Redesigning a minibinder against an FMN-binding protein

The target is an FMN-binding protein from Eubacteriales.

Target sequence: MRGAYSIVKVEIKDGKIAQAEFLQYNADGTLKDENYGKESGDENYQKAQNALKSSEQYTKKLVETQNVDKVDAVSGATSSWNQFKEAAKNALAKAKK

Starting binder sequence: SMTVDIIRRVRRKDVERVVALSIRFVHENAPEGMTVILTILIRPDDDDPDFVIITFTITFIPN

Computed backbone of the complex, before any changes:
Amino acid sequence: MRGAYSIVKVEIKDGKIAQAEFLQYNADGTLKDENYGKESGDENYQKAQNALKSSEQYTKKLVETQNVDKVDAVSGATSSWNQFKEAAKNALAKAKK
Amino acid sequence: SMTVDIIRRVRRKDVERVVALSIRFVHENAPEGMTVILTILIRPDDDDPDFVIITFTITFIPN
Repeated sequence: MRGAYSIVKVEIKDGKIAQAEFLQYNADGTLKDENYGKESGDENYQKAQNALKSSEQYTKKLVETQNVDKVDAVSGATSSWNQFKEAAKNALAKAKK
Repeated sequence: SMTVDIIRRVRRKDVERVVALSIRFVHENAPEGMTVILTILIRPDDDDPDFVIITFTITFIPN
């Protein structure tokens, strides 16, 4: 894997969000932790740590509230979103069989 | 179980919106009697720093 990367994982059981994780990894495959951004100076360190905390808070809120933030799909529709939607619909139809 | 992979190139500024839309879509459409796992891998595009490559993996497990 070239560069730092992220994984968002959401488990839905019987229509409810049972678990959600937002994991951020350094390029070498280690998880970003309290040392992330430490050597970049105080301001950059705070920005890096705040970004990690925001990701953790986002997934906690998903599970606690069962609400995904409202997003206007019409105003934000892109080719990538439409392609995802069609592929996901097809997979869901096959799984229901 | 069944698994499907969907790979898309997305502008970095749109990542949060696309991720939220994808989670909402699966949440709203997951069948009862199933566990659905959505895994979203987000990595840099090799050529353009304004883009990322997102791999969506959807796994369907009967309860």

Every structure and change in binding described here is a computational prediction, not an experimental observation.

Is the F25R and L38W variant going to bind the target worse than the starting design? Yes, it is predicted to bind worse. Phe25, on the binder's helix, lies against the target's Trp81, Phe84, Lys85, Ala88 and Lys89, whereas arginine finds no lasting partner. On the binder's second strand, Leu38 makes a backbone hydrogen bond with target Val10, but tryptophan pairs with Ser6 and Val8 instead, and the binder shifts. Either substitution could be responsible, and neither is kept.

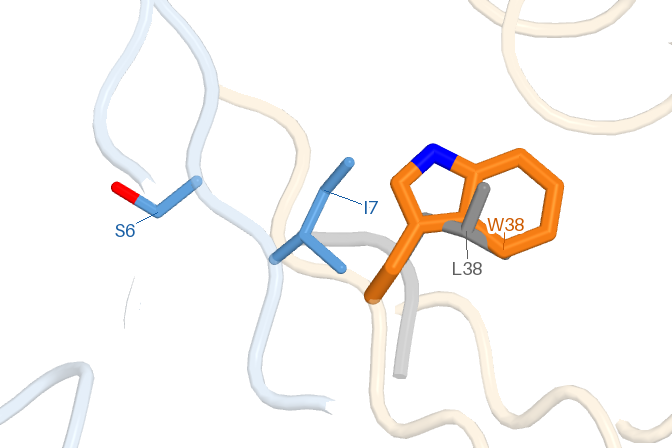
L38W near target Ser6 and Ile7, with the old binder laid onto the new pose, the old side chain gray, the new one orange and target residues blue. Here and below, any dashes link polar atoms that lie close in one sampled model; some don't hold up in repeat predictions, and the text doesn't count them.

Does F25I with P44G compromise binding? No, the predicted binding matches the start, which remains the best design so far. Binder Ile25 still reaches the target's Trp81, Phe84 and Lys85, suggesting that a smaller hydrophobic side chain can cover the heart of this patch. Binder position 44 only grazes the target as either proline or glycine.

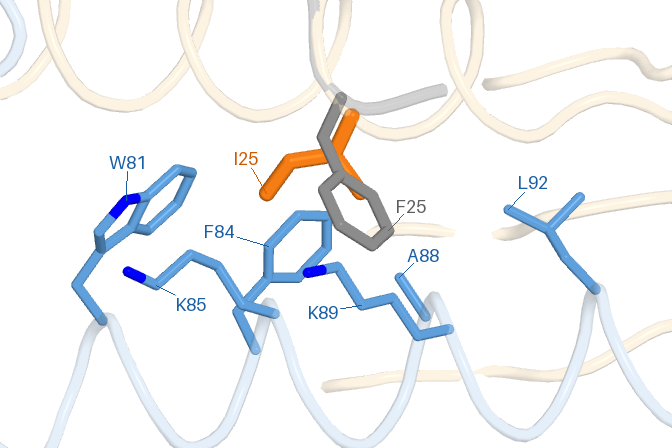
F25I beside target Trp81, Phe84, Lys85, Ala88, Lys89 and Leu92.

Would you keep the M2R and I40F variant or drop it? Drop it; predicted binding suffers badly. Binder Met2 originally rests on the target's Ala91, Lys94 and Ala95, while binder Ile40 both pairs with and packs against target Val8. Arginine might be repelled by Lys94, or phenylalanine might crowd the paired strands, but the variant cannot be placed reliably on the target, so these remain guesses.

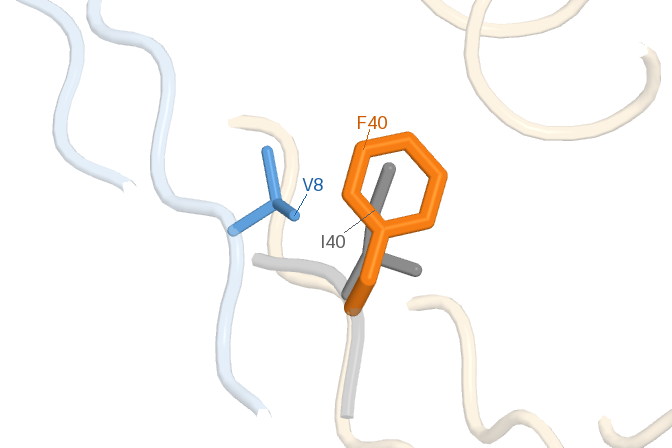
I40F beside target Val8, with the variant laid onto the earlier design's pose.

Does F25L with M34A improve complementarity at the interface? No, modelled binding is essentially unchanged, and the pair is set aside. Binder Leu25 holds on to target Phe84, Lys85 and Lys89, another sign that an aromatic ring is optional here. Shortening binder Met34 gives up its contact with target Ala95, while new contacts elsewhere, including binder Ile23 against target Leu62, may compensate.

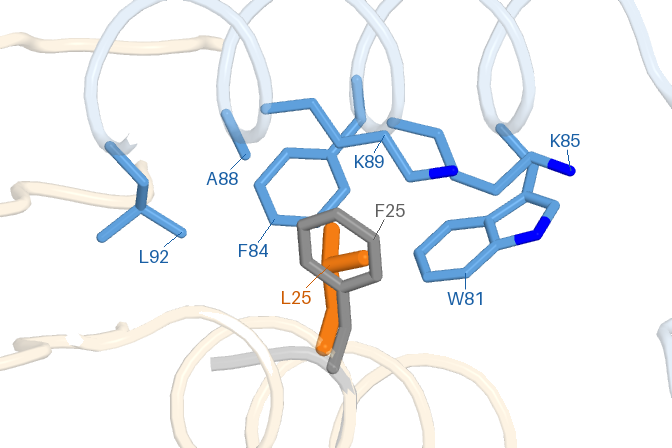
F25L among target Trp81, Phe84, Lys85, Ala88, Lys89 and Leu92.

Can V15A with R24E be regarded as beneficial? No, the step is computed to be inconsequential, so the starting design stays. Binder position 15 has no stable contact before or after. Binder Glu24 loses the hydrogen bond that arginine donates to the backbone of target Val71, but still leans on Val68. That bond appears dispensable.

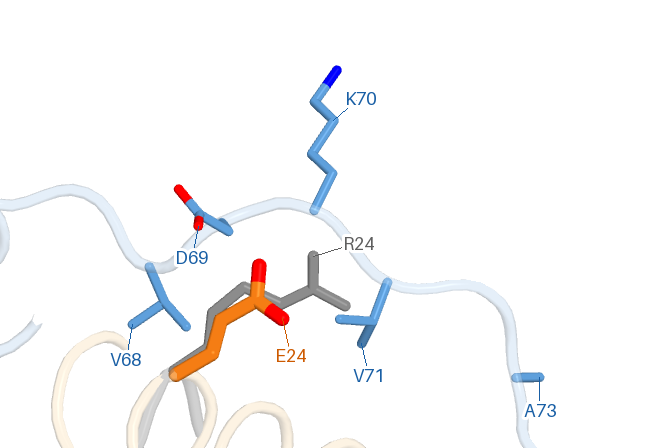
R24E next to target Val68, Asp69, Lys70, Val71 and Ala73.

Is the A30F and V36M variant going to bind the target worse? No, it is expected to bind about equally, and it is not adopted. In a binder loop, Ala30 only brushes the target, whereas phenylalanine spreads across target residues Ile12 to Gly15. Binder Met36 retains the backbone hydrogen bond to target Ile12. Covering more surface brings no evident gain in this pair.

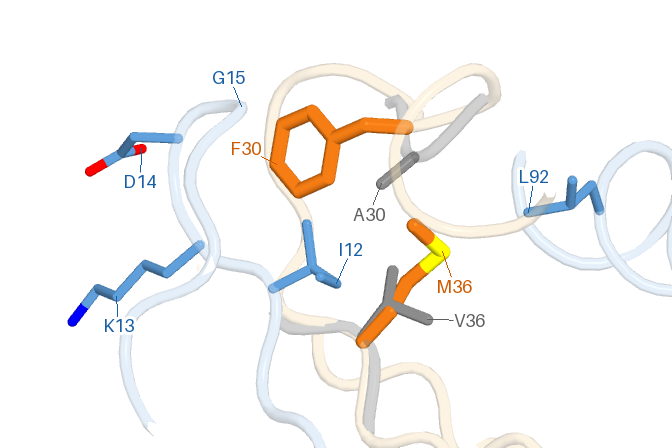
A30F and V36M with target Ile12, Lys13, Asp14, Gly15 and Leu92.

Does R8A with I42L compromise binding relative to the best design so far? No, the prediction is level, and the start stays in place. Binder Arg8 lies against target Ser80 and Gln83 and hydrogen bonds to the latter; alanine leaves just a light touch on Ser80. Binder Leu42 keeps its backbone bond to target Ser6 and adds packing there. Either the arginine contributes little or other gains offset its loss.

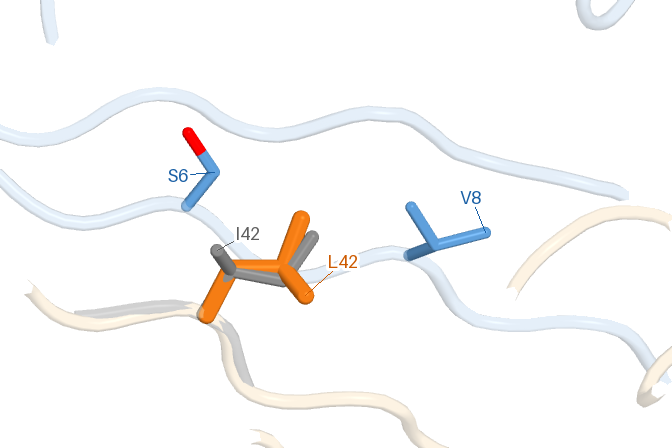
I42L alongside target Ser6 and Val8.

Would you keep the L38W and N63S variant or drop it? Drop it; computed binding falls sharply. Binder Ser63 lacks the hydrogen bond from asparagine to target Asp14, and binder Trp38 again trades target Val10 for Ser6 and Val8 as the pose shifts. The same slip has now occurred with different companion substitutions, which suggests that the bulky tryptophan does not fit the original strand alignment.

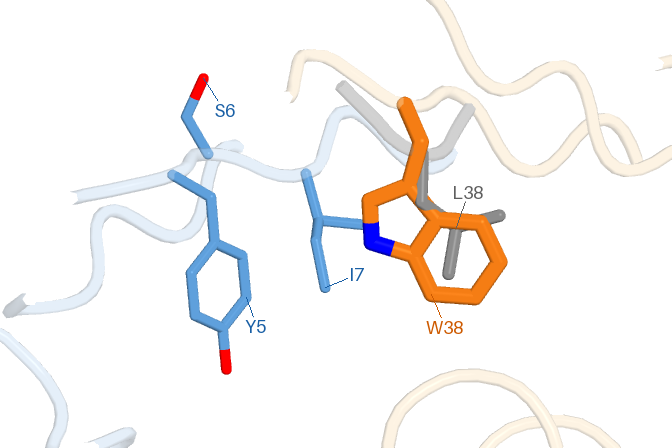
L38W near target Tyr5, Ser6 and Ile7, with the old binder laid onto the new pose.

Does E32R with L41Y improve the fit to the target? No, predicted binding is about the same, and neither is carried forward. Binder Glu32 has no steady partner, while arginine reaches target Asp14, a plausible match of charges. Binder Leu41 touches target Met1, Tyr5 and Ile7, but tyrosine keeps only Ile7. The gain and loss may cancel, or both may be minor.

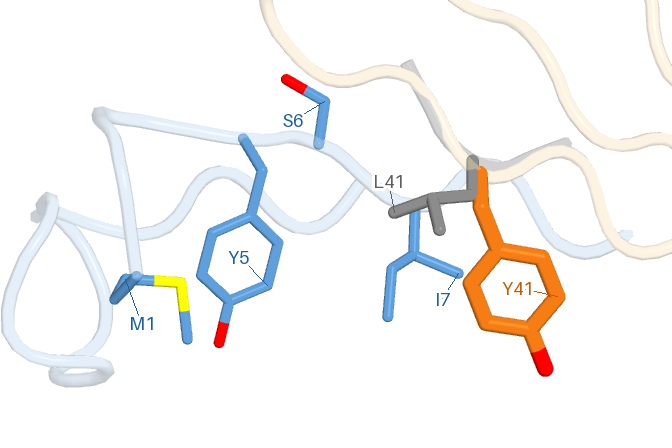
L41Y with target Met1, Tyr5, Ser6 and Ile7.

Can R8S with V26P be regarded as beneficial for engaging the target? Yes, the pair is predicted to help, and this becomes the best design so far. Binder Ser8 gives up arginine's hydrogen bond to target Gln83 and scarcely reaches Ser80. Binder Pro26 sits against target Ile12, as valine does. Elsewhere, the binder's Val4, Glu32 and Val36 gain contacts with the target's Ala87, Asp14 and Ile12, respectively. Proline often bends a helix and might adjust how the binder settles, but the local contacts do not explain the gain, and neither substitution can take sole credit.

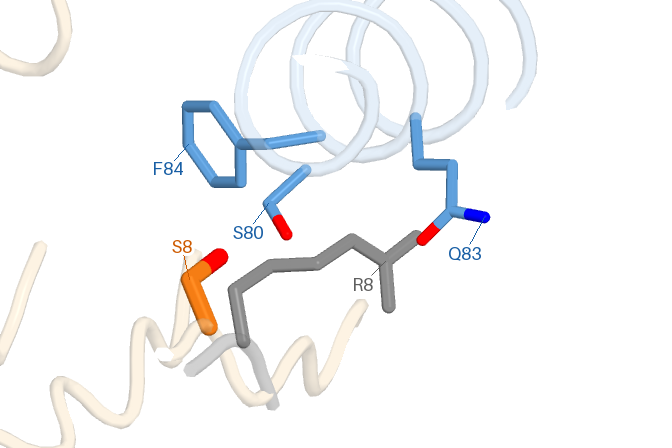
R8S beside target Ser80, Gln83 and Phe84.

Is adding E32L and T35E going to make this design bind worse? Yes, the modelled binding is worse. Binder position 32 moves from target Asp14 to Met1. Binder Thr35 lightly touches target Glu11 to Lys13, whereas glutamate meets Ala4 and hydrogen bonds to Gln83. These contacts belong to a different pose, so the new hydrogen bond is no simple addition to the old interface.

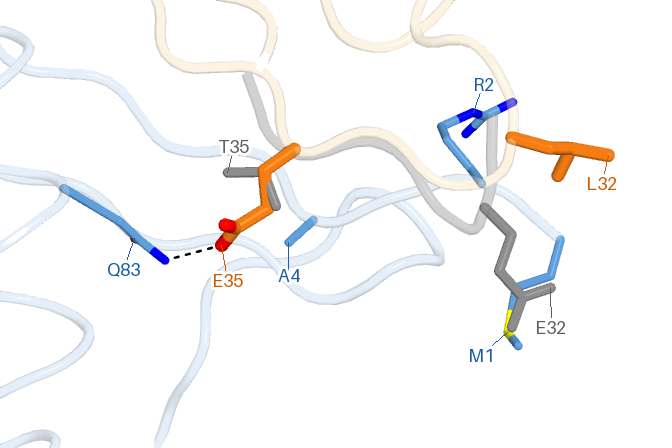
T35E and E32L with target Met1, Arg2, Ala4 and Gln83, the old binder laid onto the new pose.

Does L21G with L41K compromise binding? Yes, it weakens predicted binding. Binder Leu21 nestles against target Val71, Ala73 and Trp81, and glycine leaves almost none of that packing. Nearby, binder Arg17 also loses target Val71. Binder Lys41 preserves leucine's contacts with target Tyr5 and Ile7. Glycine, which removes a hydrophobic side chain and tends to loosen helices, is therefore the likelier cause, though it is not tested alone.

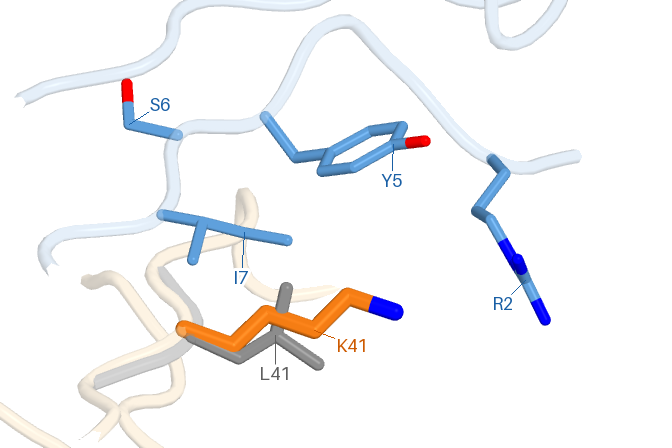
L41K near target Arg2, Tyr5, Ser6 and Ile7.

Would you keep the H27I and D45Y variant or drop it? Drop it; binding is expected to suffer. Binder Ile27 keeps histidine's contact with target Ile17 and adds Ile12 and Gly15, while binder Val36 loses its packing against that same Ile12. Binder position 45 has no lasting contact in either form. The isoleucine may compete with a neighbour for space, but the contacts give no clear explanation.

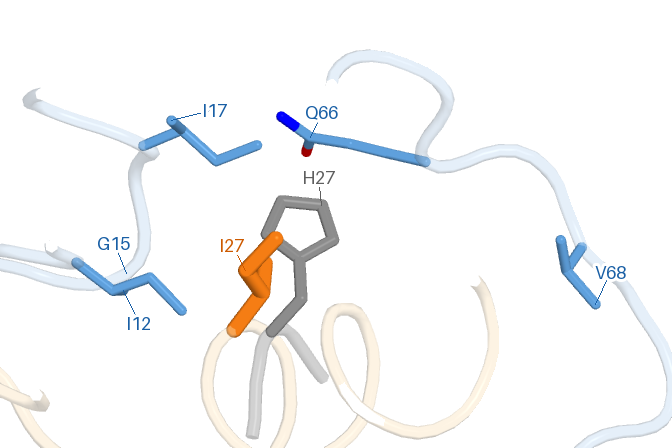
H27I among target Ile12, Gly15, Ile17, Gln66 and Val68.

Does I6F with I42F improve complementarity? No, computed binding worsens. Binder Phe6 stays on target Phe84 but exchanges Ala87 for Ser80. Binder Phe42 keeps its backbone bond and adds packing against target Ser6 and Val8. Meanwhile, the binder's Ser22, Val36 and Ile40 lose their packing against the target's Phe84, Ile12 and Val8, respectively. The larger rings may be propping the surfaces apart.

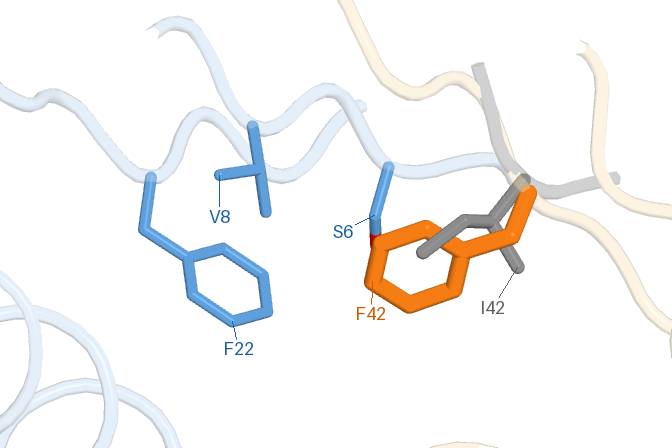
I42F beside target Ser6, Val8 and Phe22.

Can M2E with P26Q be regarded as beneficial? Yes, predicted binding improves, and both join R8S in the best design so far. Binder Glu2 keeps methionine's contacts with target Ala91, Lys94 and Ala95. A negative charge may suit the nearby lysine, although no salt bridge is modelled. Binder Gln26 only skims target Ile12, Phe84 and Ala88, where proline rests on Ile12, but glutamine generally suits a helix better. Along that helix, binder Val18 gains target Val74, and binder Phe25 gains target Phe84 while losing Ala88. The benefit could come from either substitution or both.

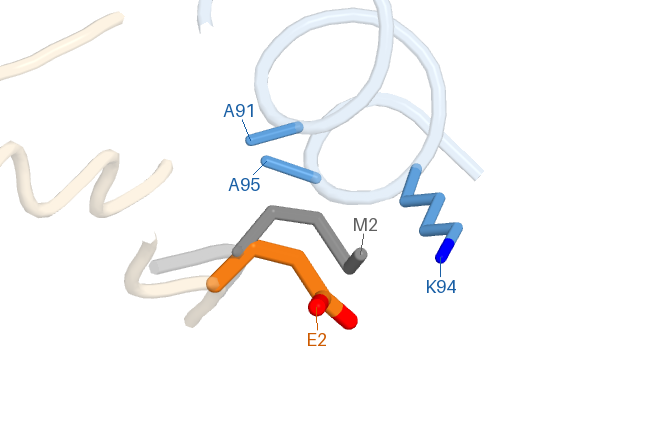
M2E against target Ala91, Lys94 and Ala95.

Is the I58W and N63F variant going to bind the target worse? Yes, worse binding is predicted. On the binder's third strand, Ile58 touches target Phe84, whereas tryptophan finds no stable contact. Binder position 63 loses its hydrogen bond to target Asp14 and lands on Met1, Arg2 and Gly3 in a different pose. Added bulk, the lost polar contact or both may disfavor the earlier arrangement.

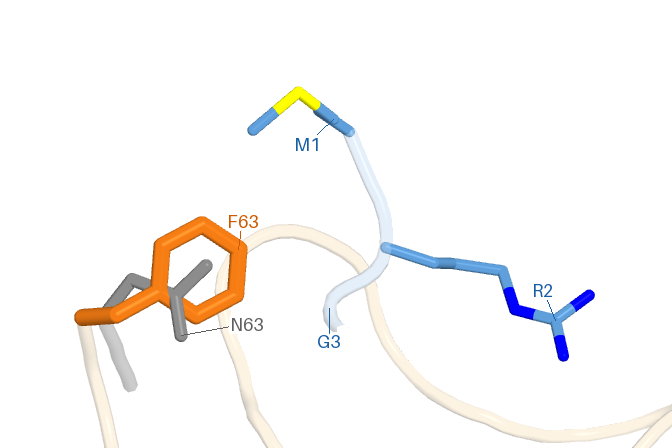
N63F near target Met1, Arg2 and Gly3, with the old binder laid onto the new pose.

Does D14A with L38N compromise binding relative to the best design so far? Yes, modelled binding declines. The binder's Asp14 touches target Val74, and alanine does not; the binder's Val18 and Ala20 also lose their hold on that target loop. Binder Asn38 retains the backbone bond to target Val10, but a polar amide may be a poor replacement for leucine beside a hydrophobic residue. The two effects cannot be separated.

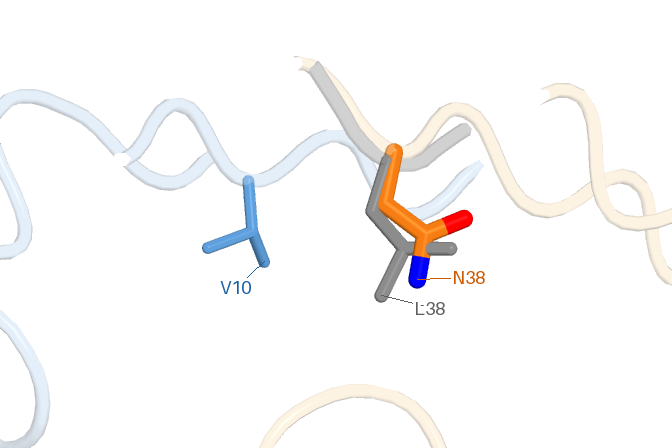
L38N beside target Val10.

The best design overall carries M2E, R8S and V26Q, the last reached by way of proline. It has a confidently modelled interface and is predicted to bind better than the start.

Final binder sequence: SETVDIISRVRRKDVERVVALSIRFQHENAPEGMTVILTILIRPDDDDPDFVIITFTITFIPN

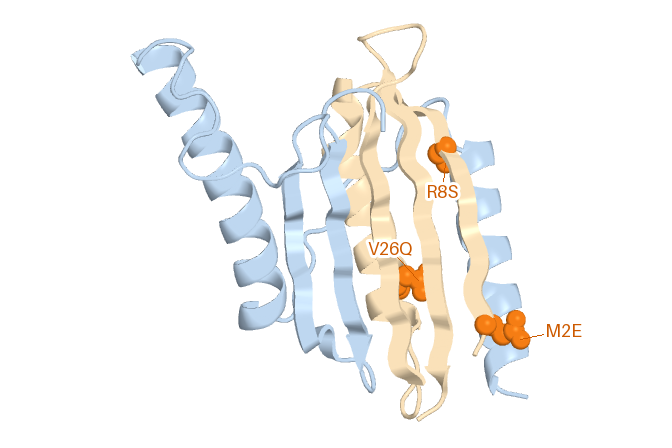
The whole final complex, with the target pale blue, the binder pale orange and the side chains changed by M2E, R8S and V26Q as orange spheres.

Against this target, the predictions favor a binder that pairs with its strand and covers the neighbouring helix. Binder positions 36, 38, 40 and 42 make backbone hydrogen bonds to target Ile12, Val10, Val8 and Ser6, respectively. Moderately sized hydrophobic side chains appear to suit them, with methionine tolerated at 36 and leucine at 42. Every variant with an aromatic ring at 38, 40 or 42 fares worse, as does the one with asparagine at 38.

Around the target's Trp81 and Phe84, the predictions favor the binder's hydrophobic Ile6, Leu21 and Ile58, with phenylalanine, isoleucine or leucine at 25. They also favor the combination of binder Glu2 near target Lys94, a small Ser8 and Gln26 in the helix, while retaining His27 and Asn63 for hydrogen bonds to the target's Gly15 and Asp14. Because the substitutions come in pairs, these individual preferences are inferences. What seems best avoided is stripping the binder helix of its contacts or adding bulk that displaces existing packing or shifts the strand pairing.